Nanobody design against Exosporium protein C

The target is Exosporium protein C, or possibly one domain of it.

Target sequence: MVRILDKSAVQSLSRFNPAKSFTIRRSPQKSGIATIAIRIPVNSQPNRVDLIASVGVRGVKGIGQVRFRVFRGNTEIFNTQQGIESTGSEQNYIVTFQAEDRNVKAGTHSYTVTAENRTANTRVDVVGPISFSGLAVKTRN

Starting nanobody: EVQLVESGGGLVQAGESLRLSCAASGSRYGIFEMGWYRQPPGKQREGVAAINIFGNTNYAESVKGRFAISKANAKNTVYLQMNSLRPEDTAVYYCKVEELGRDYWGQGTQVTVSS

In silico complex, binder last:
């Protein structure tokens, strides 16, 4: 039976809302999307942190290749990439991904989702929703 | 809303040092970047230094090697250590923080460097 060590979640934008949008920065600059904190107690090995993010984006110009990354502190633990169209009925996306971090040391750890647009002469906005959650569990025993 | 309180400005002689600080309160979602801008007399506001959540820093070329940005994460506070000050550094210095793609600005603090 797994034991819950900690749970943290944020819903920074609760809905699709273009009026509160912001533009994803061009690589190598990153846009901060969400951050949460997860506490791992002493004597909690082995463990796993399960992470889920959902980010609503809109293509505004061209086809933006958006790289999403998840960090524990300064360490990247996951990335993915999504091409975002900007034409009519194909411009609005909900990008959802899961990441897993294993055997995290005792202490409080920040997990951060970032996004960056890898494509010159394109524009992709975050328009919501944004949700990001983490669930830390002790595995085995 | 994020709210900013700046301190540390003043009048100094060329070659001296000052330390600016800016404390942020009211953050709900995590501050991704904190930094400093300045507006010299009769000129447009310009970026000076910034530090992001990962600790990555950037500096205007005119201040590299003389200014250092740092932060105290537990206090949501950013500092600008300004060494070897020159009369050209005279400006109103503004704190800026970024949260969820939105910029929040302090009211500014005057730094005057006399020769």
């Amino acid at each position: 039976m797994v034991r819950i060590l900690d749970k943290s979640a944020v819903q920074s934008l609760s809905r699709f809302n273009p009026a509160k949008s912001f533009t994803i920065r061009r690589s190598p600059q990153k846009s901060g999307i969400a951050t949460i904190a997860i506490r791992i107690p002493v004597n909690s090995q082995p463990n796993r942190v399960d992470l889920i993010a959902s980010v609503g984006v809109r293509g505004v110009k061209g086809i933006g290749q958006v790289r999403f990354r998840v960090f524990r502190g300064n360490t990247e633990i996951f990335n993915t990439q999504q091409g975002i169209e900007s034409t009519g009925s194909e411009q609005n996306y909900i990008v959802t991904f899961q990441a897993e971090d294993r055997n995290v040391k005792a202490g409080t750890h920040s997990y951060t989702v970032t996004a960056e647009n890898r494509t010159a002469n394109t524009r992709v906005d975050v328009v919501g929703p944004i949700s990001f959650s983490g669930l830390a569990v002790k595995t085995r025993n | 809303e994020v709210q900013l309180v700046e301190s540390g400005g003043g009048l100094v002689q060329a070659g001296e040092s000052l330390r600016l600080s800016c404390a942020a309160s009211g953050s709900r979602y995590g501050i991704f970047e904190m930094g400093w801008y300045r507006q010299p007399p009769g000129k447009q506001r310009e970026g000076v230094a910034a530090i992001n959540i990962f600790g990555n820093t950037n500096y205007a070329e005119s201040v590299k090697g003389r200014f250092a940005i740092s932060k105290a994460n537990a206090k949501n506070t950013v500092y600008l250590q300004m060494n070897s000050l020159r009369p050209e550094d005279t400006a109103v210095y503004y704190c800026k923080v970024e949260e969820l793609g939105r910029d929040y600005w302090g009211q500014g603090t005057q730094v005057t460097v006399s020769s």

The site combines strand residues, including V10, S12, S31 to T35, F71, T112 and T114, with loop residues such as F22, R25, K30 and N74. All structures and binding effects here are calculated and await testing in the laboratory. Numbering is sequential along each chain, not by an antibody scheme. Each step mutates the nanobody and is compared with the reference, the best design so far.

1. CDR2 residue I53 rests against target T35. What does I53P do? Prediction: Computed binding goes down sharply, and no reliable complex emerges. Proline restricts the backbone and may distort the loop.

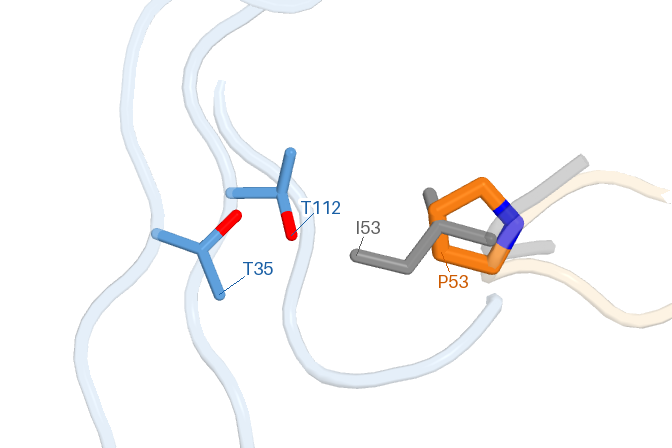
I53P near target T35 and T112, with the old side chain gray, the new one orange and target residues blue. Only one of the repeated predictions is pictured each time, with dashes for its possible hydrogen bonds; the description keeps to bonds found in a majority of the models.

2. F32 in CDR1 lies against target K30, S31, G32 and T114. How does F32V fare? Prediction: Affinity is expected to fall steeply, with the binding mode uncertain. Valine is probably too short to cover the same surface.

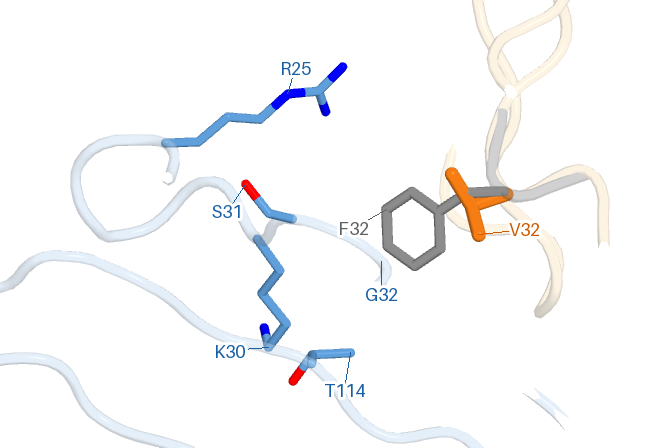
F32V overlaid on the reference pose, with target R25, K30, S31, G32 and T114.

3. Y29 in CDR1 packs against target S12, while G101 in CDR3 grazes target F22. What follows from Y29A/G101V? Prediction: Predicted affinity is much lower, and the nanobody has no clear placement. Either losing the ring or crowding the glycine position could be responsible.

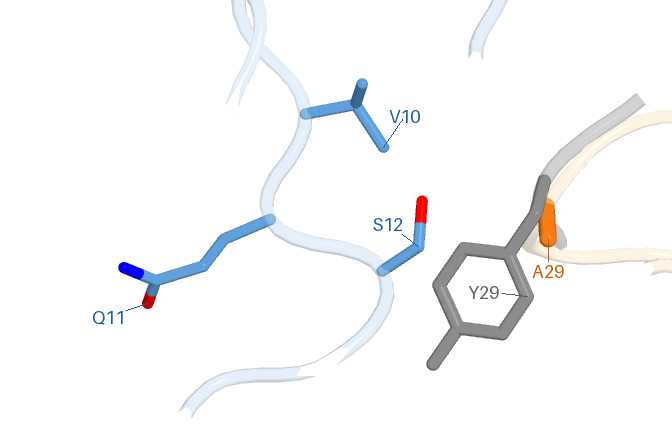
Y29A overlaid on the reference pose, with target V10, Q11 and S12.

4. N56 in CDR2 makes no lasting contact with the target. What happens with N56D? Prediction: Computed binding goes up, and this becomes the reference. D56 forms a salt bridge with target K30, the likely source of the gain. Nanobody F54 also settles against K30, while giving up a backbone hydrogen bond with target N74.

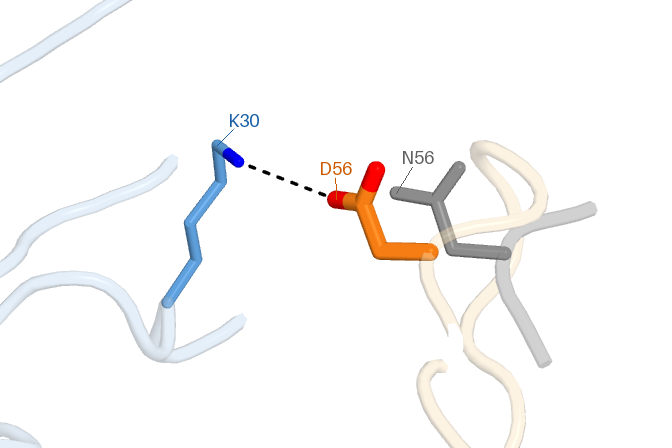
N56D beside target K30.

5. F32 covers target K30 to G32 and T114, and D56 pairs with K30. What is the effect of F32Q/D56Q? Prediction: Predicted binding is greatly reduced, without a dependable pose. Glutamine supplies neither an aromatic face nor a negative charge, so both mutations may contribute.

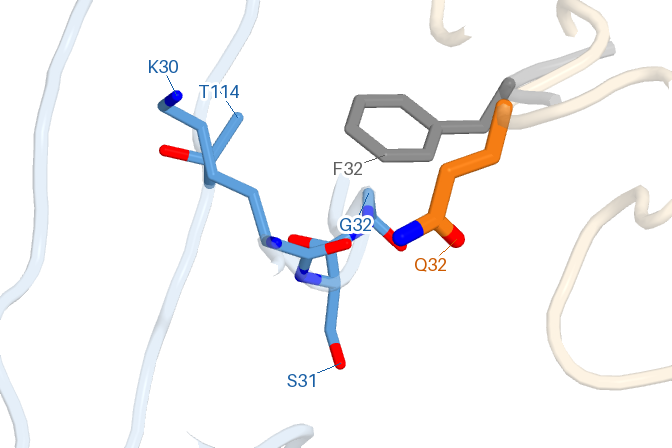
F32Q overlaid on the reference pose, with target K30, S31, G32 and T114.

6. I53 now leans on target T112, and D56 bridges to target K30. How does I53F/D56N compare? Prediction: Computed binding drops a long way, and the complex is poorly defined. Reverting to N56 removes the charge pair, but the starting design docks with N56, so the bulky F53 is probably a problem too.

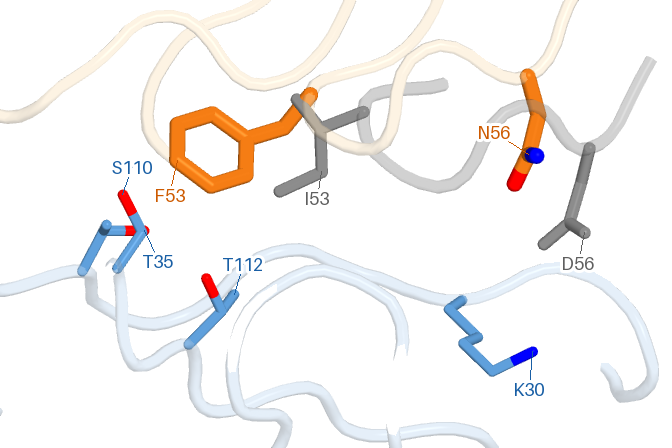
I53F/D56N with target K30, T35, S110 and T112.

7. In CDR3, L100 packs against target S12 and F22, and G101 only brushes F22. What does L100F/G101D bring? Prediction: The pair is expected to reduce affinity severely, leaving no trustworthy pose. This step alone cannot separate the larger ring from the added charge.

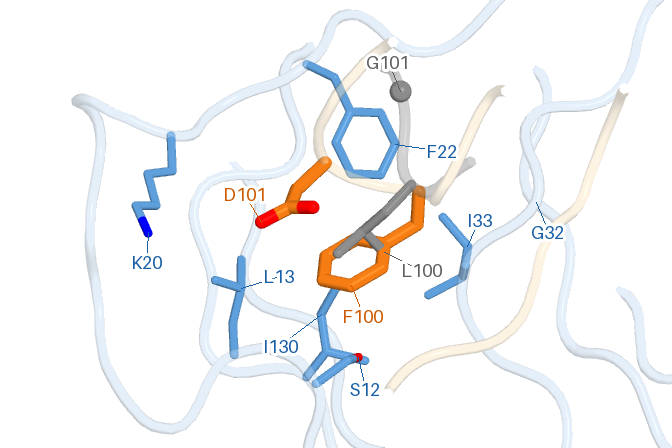
L100F/G101D with target S12, L13, K20, F22, G32, I33 and I130.

8. What about L100F alone, replacing the leucine that meets target S12 and F22? Prediction: Predicted affinity is higher, and the mutation joins the reference. F100 lies on a different patch, target G32, I33, A34, T35 and T112. A flat ring plausibly suits these strands, where glycine and alanine leave the surface accessible. This points to G101D as the trouble in step 7.

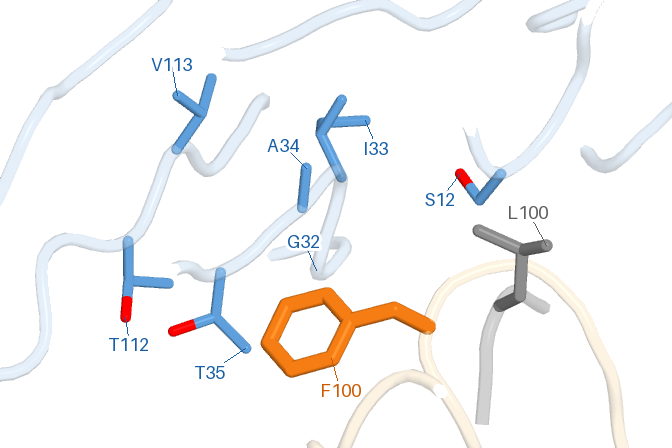
L100F with target S12, G32 to T35, T112 and V113.

9. G101 lightly touches target F22 and G32. What comes of G101K? Prediction: Computed binding goes far down, with no convincing docked arrangement. Variants carrying valine, aspartate or lysine here all fare badly, suggesting a need for glycine's small size or backbone freedom rather than a particular charge.

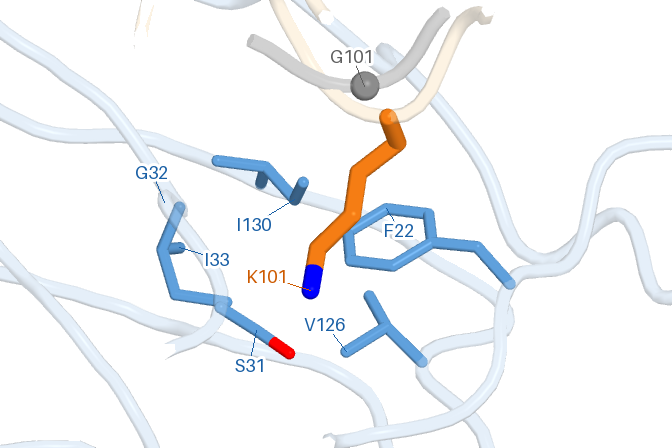
G101K overlaid on the reference pose, with target F22, S31, G32, I33, V126 and I130.

10. In CDR2, F54 packs against target K30, F71, N74, T112 and T114, while N58 skims target Q29. How does F54S/N58S perform? Prediction: Predicted binding is heavily reduced, and the pose is unresolved. Losing the hydrophobic bulk of F54 is the likelier cause, though the mutations are not separated.

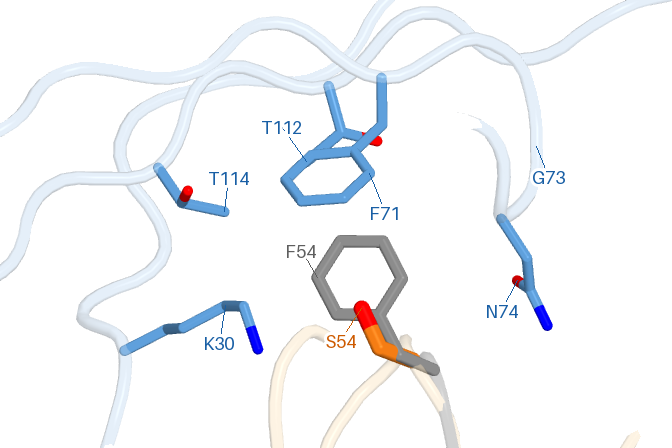
F54S overlaid on the reference pose, with target K30, F71, G73, N74, T112 and T114.

11. F54 occupies that same patch around target F71, and E98 in CDR3 forms a salt bridge with target R25. What does F54I/E98D do? Prediction: Predicted affinity is much higher, and both mutations enter the reference. I54 retains packing against K30, F71 and T112, while D98 has no persistent target contact. Elsewhere, nanobody F32 gains contact with T112, and nanobody R102 hydrogen-bonds to the backbone of target S12. The loops may seat better, but neither mutation can be credited alone, and the contacts do not fully explain so large a gain.

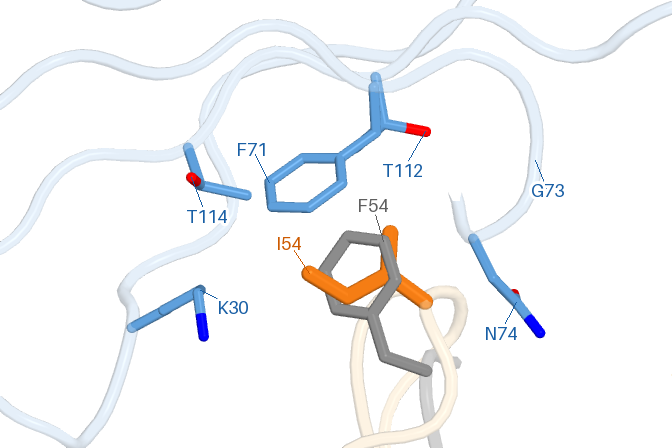
F54I with target K30, F71, G73, N74, T112 and T114.

12. I53 now makes only glancing contact with target T35, N74, S110 and T112. What is the result of I53N? Prediction: Predicted binding is essentially unchanged, so the reference keeps I53. N53 hydrogen-bonds to T112, perhaps just repaying the cost of shedding water. The position seems to accept a medium-sized side chain, polar or not.

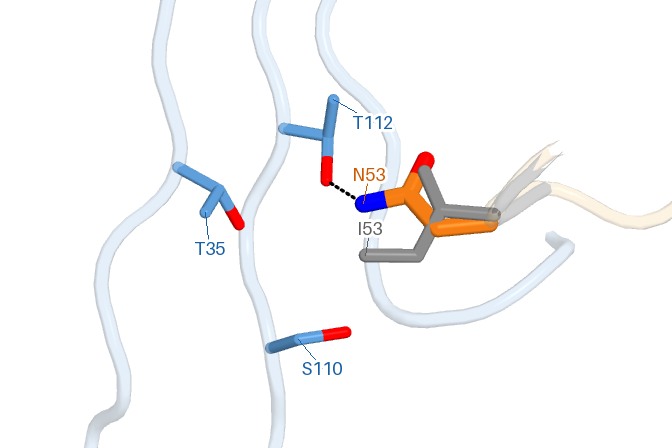
I53N with target T35, S110 and T112.

13. D56 holds its salt bridge with target K30. What happens with D56R? Prediction: Computed binding goes down. R56 finds a hydrogen bond to the backbone of target P28 but puts positive charge near K30. Exchanging attraction for repulsion probably outweighs the new bond.

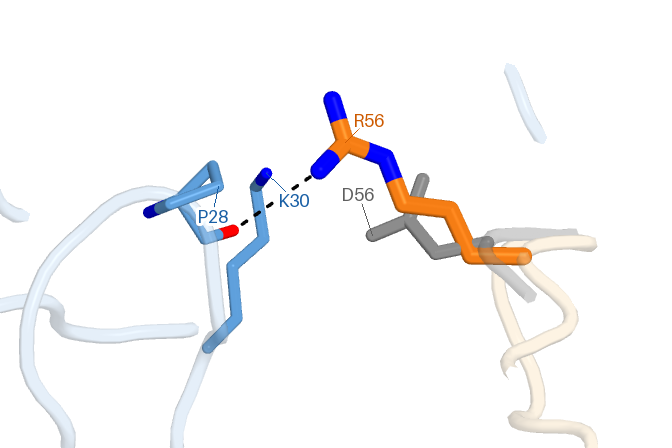
D56R with target P28 and K30.

14. Y29 rests on target V10 and S12, and F32 spans target K30 to G32, T112 and T114. How does Y29F/F32I fare? Prediction: Predicted affinity is far lower, with no credible complex. F32I echoes the ring loss in step 2, although removing the tyrosine hydroxyl may also matter.

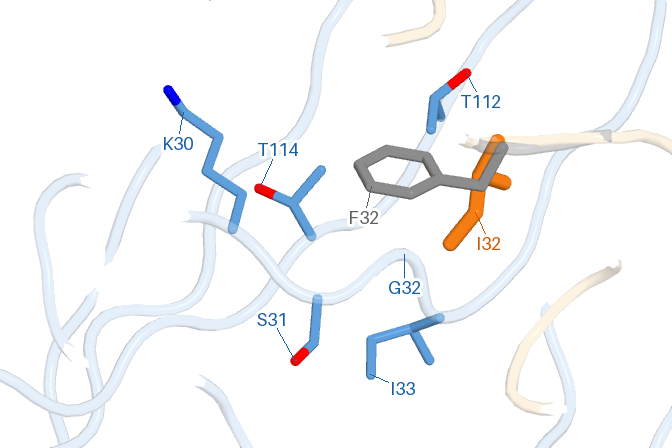
F32I overlaid on the reference pose, with target K30 to I33, T112 and T114.

15. E33 in CDR1 forms a salt bridge with target R25. What follows from E33Y? Prediction: Predicted binding is reduced. Y33 makes only marginal contact with R25, and its neutral ring apparently cannot make up for the lost charge pair.

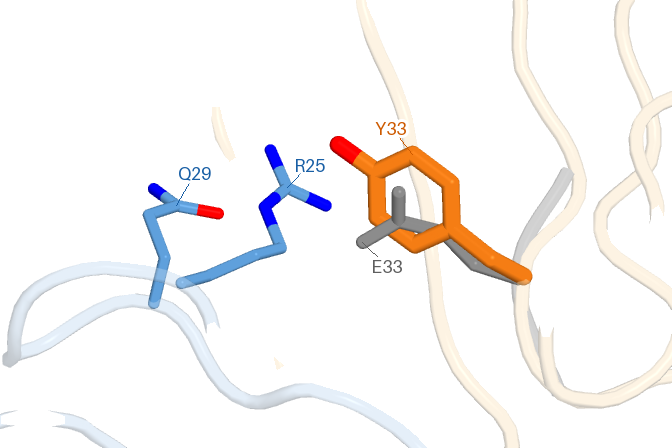
E33Y with target R25 and Q29.

16. Y29 packs against target V10 and S12. What is the effect of Y29I? Prediction: This mutation is expected to reduce affinity greatly, and the placement becomes unreliable. Hydrophobicity alone seems insufficient; tyrosine's reach, flat shape or hydroxyl may be needed.

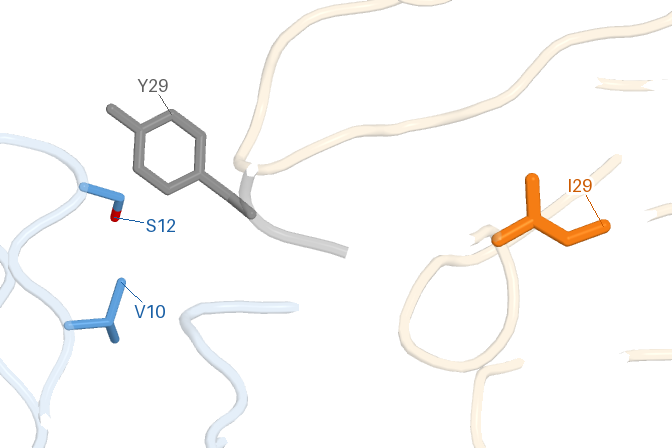
Y29I overlaid on the reference pose, with target V10 and S12.

17. I54 sits against target K30, F71 and T112. What does I54A do? Prediction: Computed binding falls sharply, and no well-supported pose remains. Alanine probably leaves unfilled the space that isoleucine or phenylalanine occupies, in keeping with the serine variant of step 10.

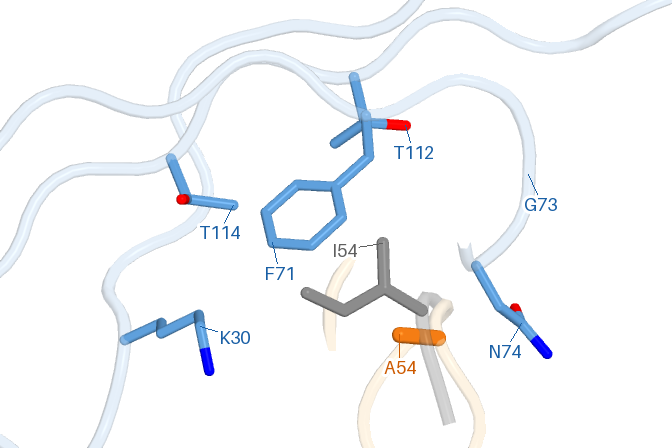
I54A overlaid on the reference pose, with target K30, F71, G73, N74, T112 and T114.

The best design is the reference from step 11, carrying F54I/N56D/E98D/L100F. Its predicted affinity is far higher than that of the starting nanobody, and its interface is modelled with confidence.

Final nanobody: EVQLVESGGGLVQAGESLRLSCAASGSRYGIFEMGWYRQPPGKQREGVAAINIIGDTNYAESVKGRFAISKANAKNTVYLQMNSLRPEDTAVYYCKVDEFGRDYWGQGTQVTVSS

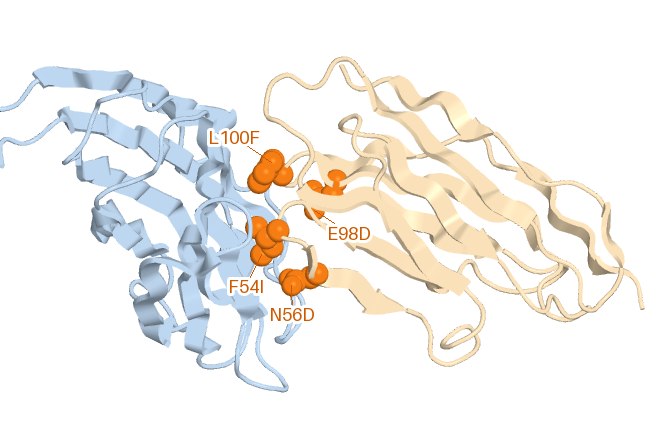
The whole final complex, with the target pale blue, the nanobody pale orange and the side chains that differ from the start as orange spheres.

For this target, the predictions favor aromatic side chains laid across the strands: nanobody Y29 on target V10 and S12, F32 on K30 to G32, T112 and T114, and F100 on G32 to T35 and T112. Nanobody position 54 calls for a substantial hydrophobic side chain beside target F71, with isoleucine, introduced together with D98, in the best design. Acidic residues suit the target's basic loop, E33 pairing with R25 and D56 with K30, while nanobody R102 adds a hydrogen bond to the backbone of target S12.

The predictions also favor keeping glycine at nanobody position 101 and a medium-sized isoleucine or asparagine at 53. They argue against proline or a bulky ring at 53, losing the rings at 29 and 32, shrinking 54 to a small residue, giving up the acid at 33, and placing positive charge at 56 next to target K30.